Interviewer: What surface does this minibinder cover on its target, histidyl-tRNA synthetase from Flavobacterium?

The target sequence is MKYLRLSRPQFEELADEFAKFLAVQSIDKQQWDEIKANNSAEVERQLDNFSDFIWDGVLSNTAFLEHFTKSIVFLFKCAEENIQAIVIKCADPNLDLTTVEGVNAISDSLFTDLFEIQSGAKNYTPDRNTAIFEIIKQGAFISDGEMFSQIDAVIRG

The starting binder is MFGPAIERLLRELIPYPDPSERIERRRQIRAWFGLPDDDDEAERFLRDLFMGDDDDDDATWRRVK

Predicted complex (target, then binder):
């Protein structure tokens, strides 16, 4: 298994998609009912394979990620060839970047001594989808990239 | 096609939160992966991944200001 087994509620929401996944393998409902009754190992394999298939779809469509801590904001652009990052660190320990006030301070005061900004790019390791999965695993959010794009435009000049 | 399935998973698993929900959502995501509620560990992982050690010749980092 490559990523993470989907939860029971997630499988239930995706029941129609799982049926299609089995149908592509020429497994109809009667055959699946027989597998469930008689071959629990094959059930586990199918659930794992479907989970990896869905995760690959999510990761392939992930264009931007964001991660906020109290003192640091990570903004990621998951481009085709590499991942680009903007890292914003707050010098004021009393300002919490996970709050509305903290985010407003970024918008208002980005190019002051309150914030340090670093930016760069890095190759995916070991591959694109695995690298993105590891970032999501830390609690990063999939985003529309508006914040990355606005700040990138400003820092590029 | 599985496009609707992928979209449903994105909405359920990792929605972009309101600012007031960021800490709780991050904690929920990490818990889903069996990781502890340890914000410093998550931050260190991401810093180490992108801001690197001495051997990372494939990365380019610049202090902007």

Designer: Binder helix 1 lies against target I54, W55 and V58, helix 2 crosses F141, and helix 3 covers F74 and I135. A short binder strand pairs with target I117 to S119. All structures and binding effects here are computed, not measured.

Interviewer: What does E43K/R62I do?

Designer: It is disfavored by the calculation, with no reliable pose. Helix 3's E43 loses its hydrogen bond to target T69, and the strand's R62 its backbone pairing with S119, only in the sense that neither replacement can be placed. Reversing the charge near target K70 might contribute.

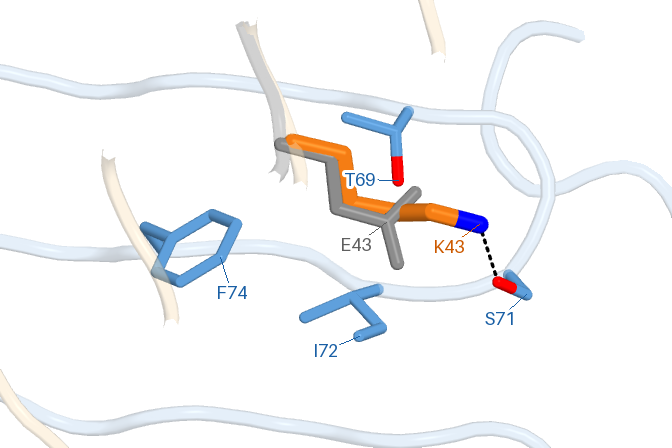
E43K near target T69, I72 and F74, with the old side chain gray, the new orange and target residues blue. In every panel, a dashed line is a polar contact in that particular model; only those that persist from model to model count as bonds in the text.

Interviewer: And R8A/L10M/F50L?

Designer: Predicted affinity rises, making this the incumbent. In helix 1, A8 gives up a salt bridge to target E17, while M10 adds N61. In helix 3, L50 keeps target F76 and trades I83, K122 and I135 for F74 and A85. Leucine may fit that hydrophobic strand surface better, though no mutation is isolated.

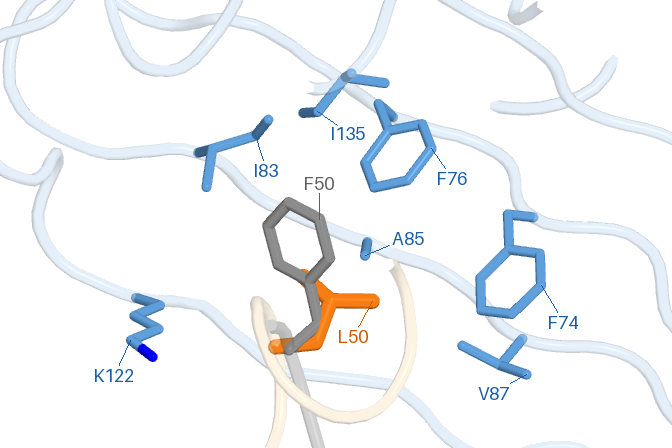
F50L among target F74, F76, I83 and A85.

Interviewer: R26Y/A42R/R47F?

Designer: It is predicted to impair binding severely. Helix 3's R42 and F47 gain packing, but helix 2 loses hydrogen bonds from R26 to the target F68 backbone and from R30 to Q138. Those polar anchors may outweigh added bulk.

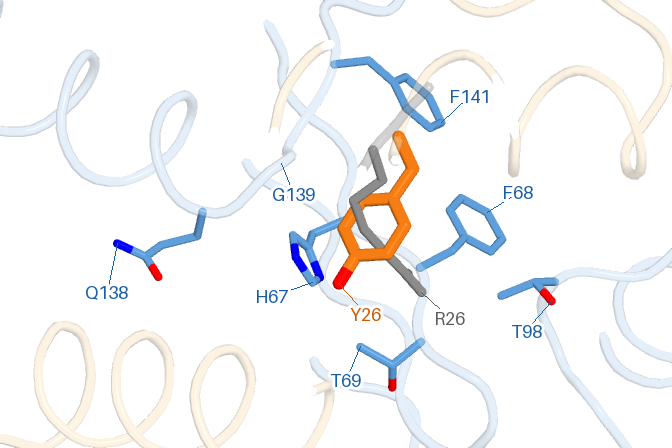
R26Y near target H67, F68 and G139.

Interviewer: What about L35W/A42Q/K65V?

Designer: Predicted affinity falls sharply. Loop residue W35 adds target Q138, and Q42 hydrogen-bonds to H67. At the binder's tip, valine loses lysine's hydrogen bonds to the backbone of target L110, T112 and F115. The cause is ambiguous.

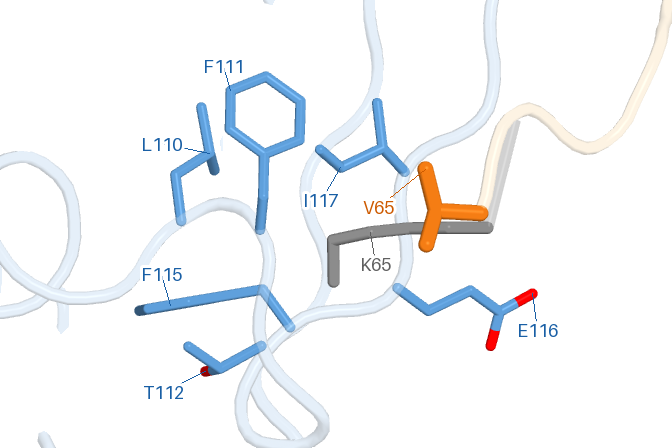
K65V near target L110, T112 and F115.

Interviewer: I23V/K65A?

Designer: The calculation favors it, so it becomes the incumbent. Helix 2's V23 still touches target T98, and A65 pairs its backbone with I117, perhaps extending the strand. Lysine's hydrogen bonds therefore look dispensable.

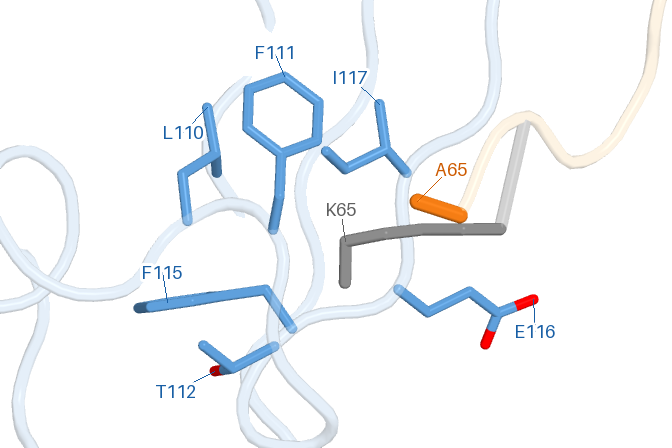
K65A beside target F111 and I117.

Interviewer: How does F2P/W32V/D53A fare?

Designer: It is predicted to be deleterious. Near the binder's N-terminus, F2 lies against target E17, K20, F21 and F53, whereas proline reaches only N61. Helix 2's W32 and the loop's D53 had only faint contacts, so losing F2's ring is a plausible cause.

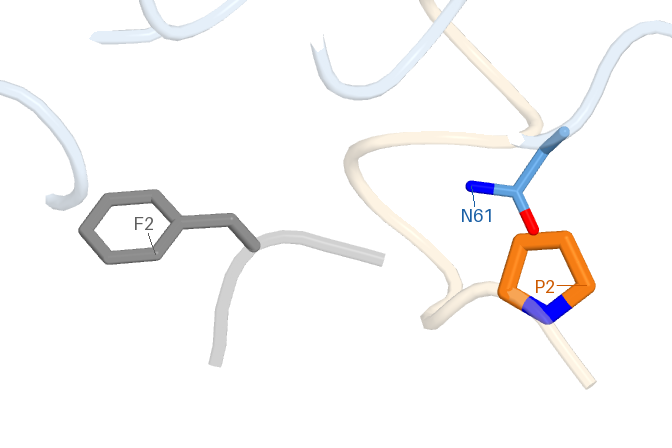
F2P near target N61, with the old binder overlaid on the new pose.

Interviewer: L9M/P15W/A65H?

Designer: It is predicted to be neutral, and the incumbent stays. Helix 1's M9 keeps leucine's hydrophobic partners, loop residue W15 moves from target F141 to I142 and S143, and H65 adds a hydrogen bond to T112's backbone. Contacts lost along helix 1 may offset the gains.

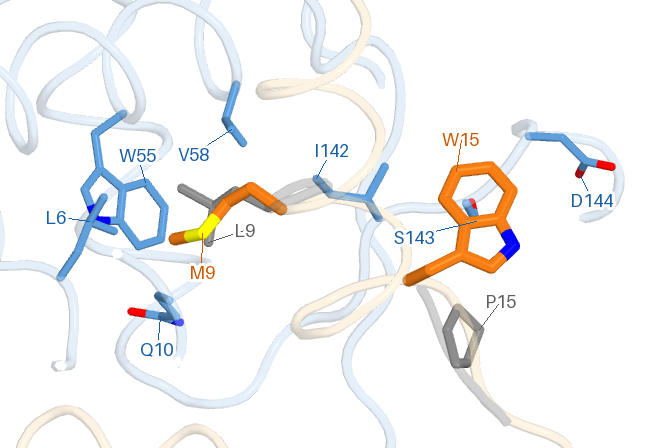
L9M and P15W with target L6, W55, V58, I142 and S143.

Interviewer: And M1W/R22M?

Designer: Predicted affinity falls. Terminal W1 touches target K20 as methionine did, and helix 2's M22 keeps F141 and adds F68. Arginine may suit that aromatic ring better, but the contacts offer no clear explanation.

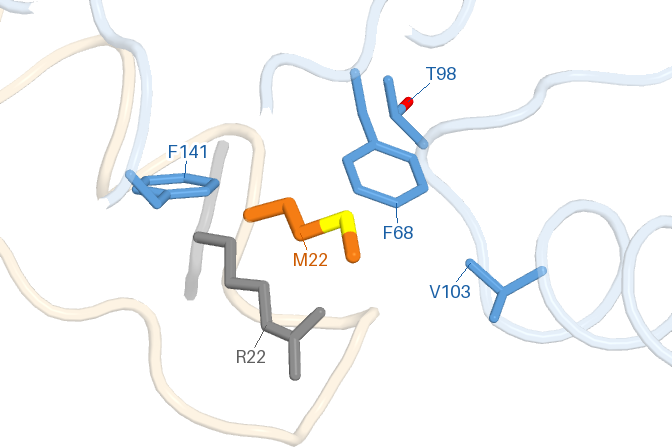
R22M beside target F68 and F141.

Interviewer: F33L/F45L?

Designer: The calculation strongly disfavors it and finds no dependable pose. In the incumbent, helix 2's F33 nestles among target L4, W55, F133 and K137, while helix 3's F45 rests on E134 and Q138. Leucine probably underfills at least one site.

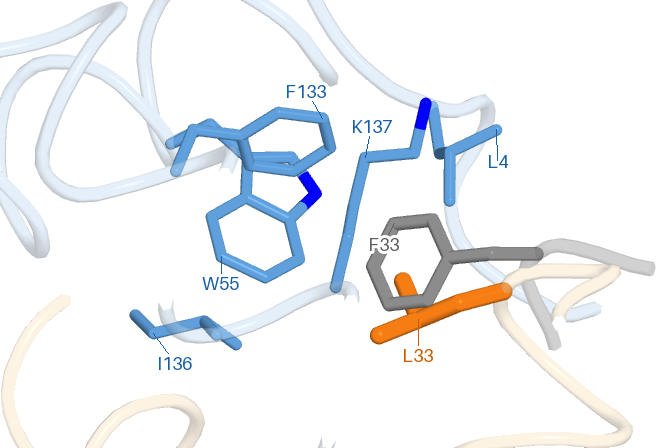
F33L among target L4, W55, F133 and K137.

Interviewer: What happens with L35Y/R63K?

Designer: It is predicted to impair binding. Y35 keeps target K137 and the strand's K63 keeps E116, while binder R26 loses H67. These small changes leave the result largely unexplained.

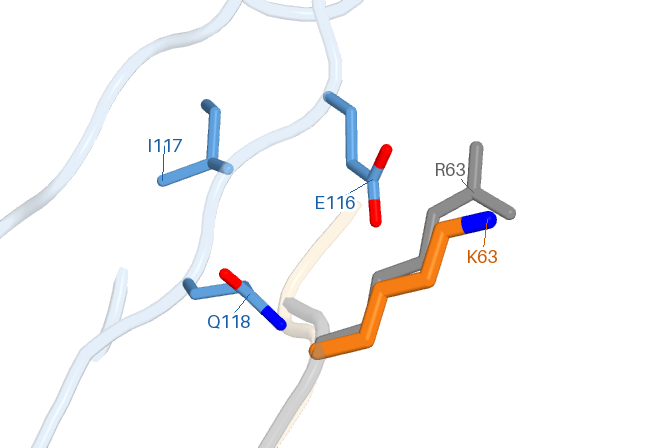
R63K beside target E116.

Interviewer: A42K/L50S?

Designer: Predicted affinity falls steeply, and the pose becomes uncertain. Small, polar serine is a poor substitute for leucine against target F74, F76 and A85. Lysine may also crowd H67 and Q138, which A42 only grazes; every variant enlarging that alanine is disfavored, though always alongside other mutations.

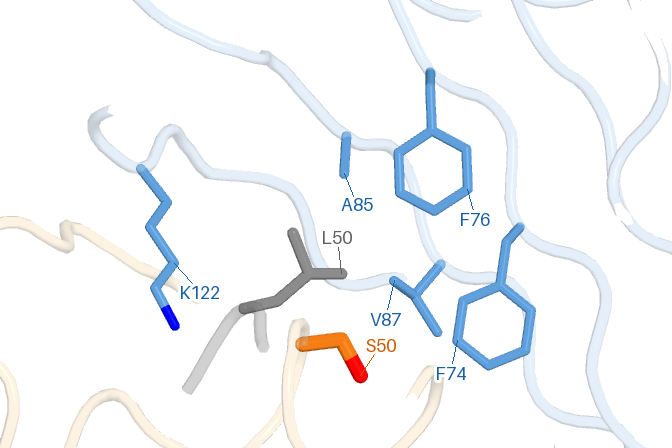
L50S facing target F74, F76 and A85.

Interviewer: F2L/R30L?

Designer: It is predicted to be highly deleterious. L2 retains only target F53. Helix 2's L30 still touches Q138 but cannot replace arginine's hydrogen bonds to its side chain and backbone. Either loss could matter.

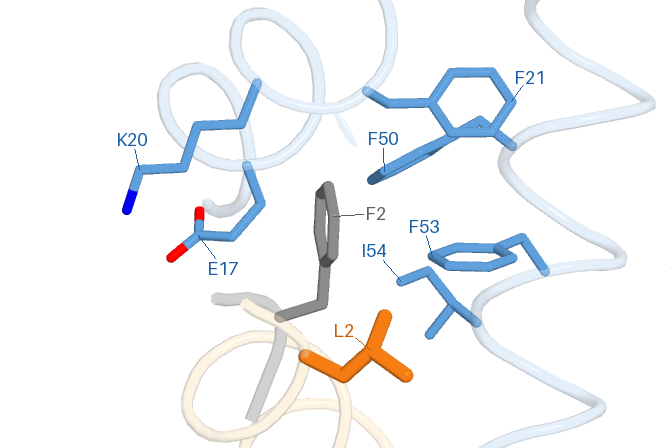
F2L near target E17, K20, F21 and F53.

Interviewer: How about I6W/P19Q/M51Q?

Designer: It is heavily disfavored by the calculation. Helix 1's W6 adds target N61, helix 2's Q19 trades T99 for V103, and the loop's Q51 loses faint contacts with V87 and Q118. Binder F2 leaves K20 and F21, so tryptophan's bulk may displace helix 1.

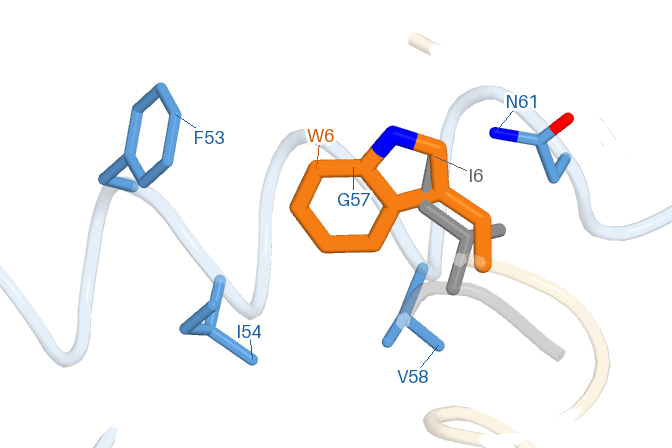
I6W near target G57, V58 and N61, with the old binder overlaid on the new pose.

Interviewer: P15G/W61L?

Designer: Predicted affinity rises substantially, giving a new incumbent. G15 loosens proline's contact with target F141. On the strand, L61 keeps S119 and exchanges A85 and G120 for V87 and Q118. Binder F2 also shifts onto I54 and G57. A more flexible loop and a smaller strand residue may each help the binder settle.

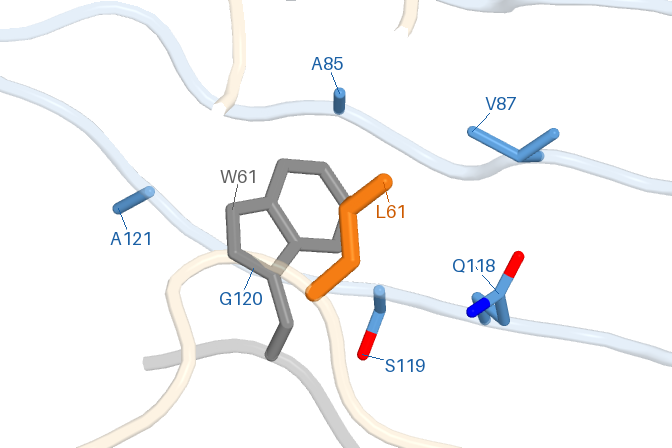
W61L among target A85, V87, Q118 and S119.

Interviewer: Y16L/L35F/E43Y?

Designer: Predicted affinity is essentially unchanged, so the incumbent remains. Loop residue L16 preserves the backbone bond to target I142 and adds F68, F35 leans on K137, and Y43 keeps I72 and F74. Position 43 apparently needs no negative charge.

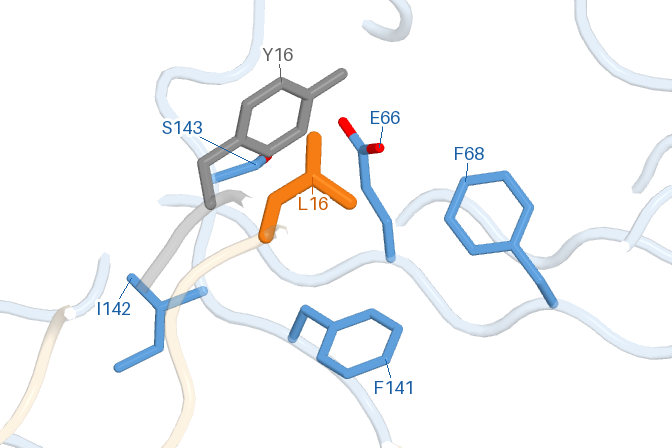
Y16L near target F68, F141, I142 and S143.

Interviewer: And F2M/R25F?

Designer: The calculation disfavors it. M2 keeps target F53 but swaps I54 and G57 for E17 and the target's F50, and helix 1's contacts rearrange. Helix 2's F25 meets F141 as arginine did, so the change at position 2 may matter more.

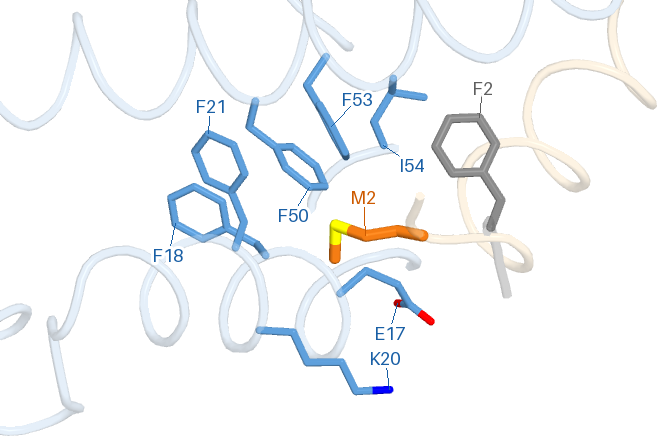
F2M near target E17, F50, F53 and I54.

Interviewer: I14A/D39E?

Designer: It is predicted to be neutral and is not carried forward. At the end of helix 1, alanine loses packing against target W55 and I136 and a backbone bond to I142. Helix 3's E39 keeps T69 and gains a hydrogen bond to K70's backbone, which may compensate.

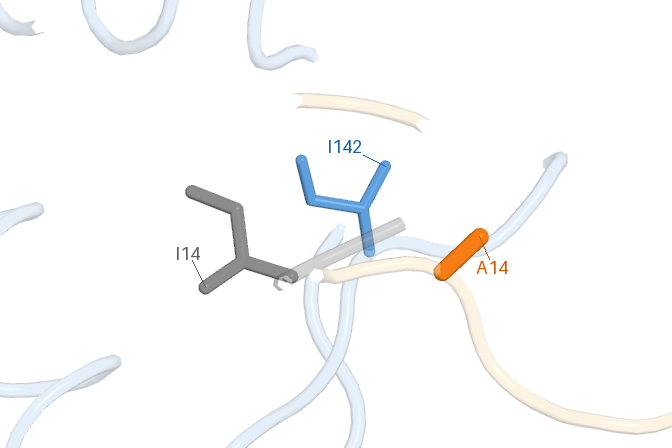
I14A beside target I142, with the old binder overlaid on the new pose.

Interviewer: What does F2L/I14A give?

Designer: Predicted affinity falls. A14 sheds the same contacts, while L2 leaves target G57 and adds E17, F21 and F50. The decline could reflect the missing aromatic ring or the absence of E39's compensation.

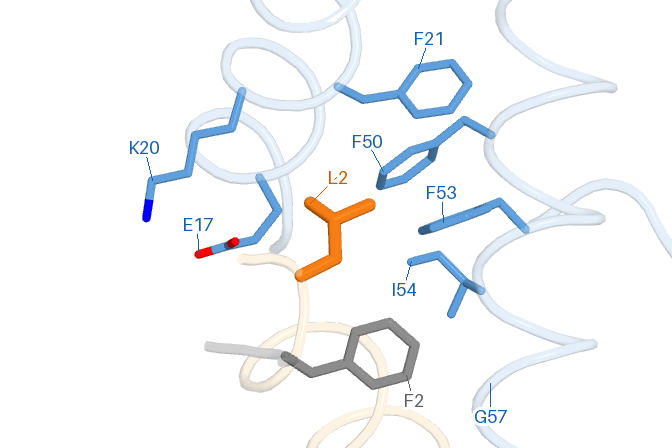
F2L among target E17, F21, F50, F53 and I54.

Interviewer: And F2L/G15M?

Designer: It is predicted to impair binding greatly. L2 shifts the same way, and M15 gains target E66, F68 and F141, plus a backbone bond to I142. The added contacts do not explain the drop; the loop may prefer glycine's flexibility.

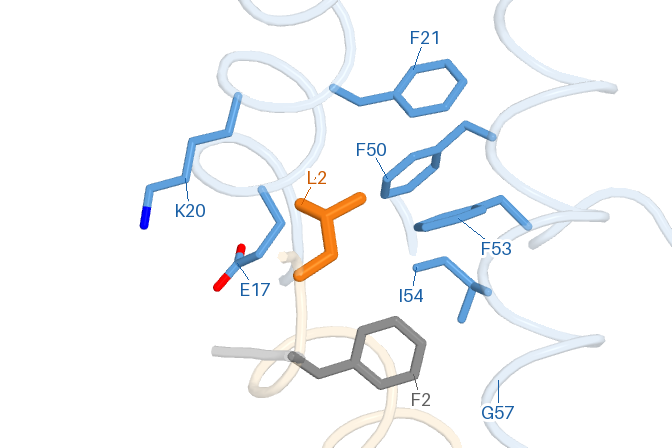
F2L near target F21, F53, I54 and G57.

Interviewer: Which design is best overall?

Designer: The one carrying R8A/L10M/P15G/I23V/F50L/W61L/K65A, which the calculation strongly favors over the start, with a confidently modelled interface.

Its sequence is MFGPAIEALMRELIGYPDPSERVERRRQIRAWFGLPDDDDEAERFLRDLLMGDDDDDDATLRRVA

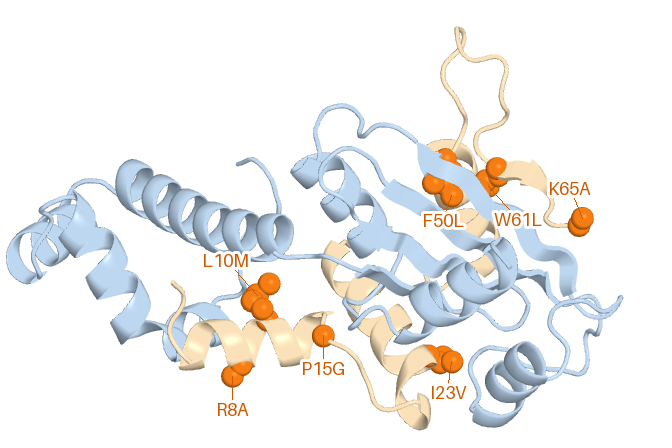
The final complex, with the target pale blue, the binder pale orange and side chains differing from the start as orange spheres.

Interviewer: What does this target want from a binder?

Designer: The predictions favor well-fitted hydrophobic side chains held by polar anchors, though mutations come in groups, so individual roles are inferred. They favor phenylalanine at binder position 2 against target F53 and I54, at 33 against W55 and F133, and at 45 against E134 and Q138. Leucine suits position 50, over target F74 and F76, and position 61, beside V87. Binder R26 and R30 supply hydrogen bonds to F68 and Q138, while the strand pairs with I117 and S119.

The favored design also keeps binder positions 15, 42 and 65 small. The predictions argue against bulk at 6 or 42, a polar residue at 50, and giving up those aromatic rings or arginine anchors. Extra contacts alone do not reliably raise predicted affinity.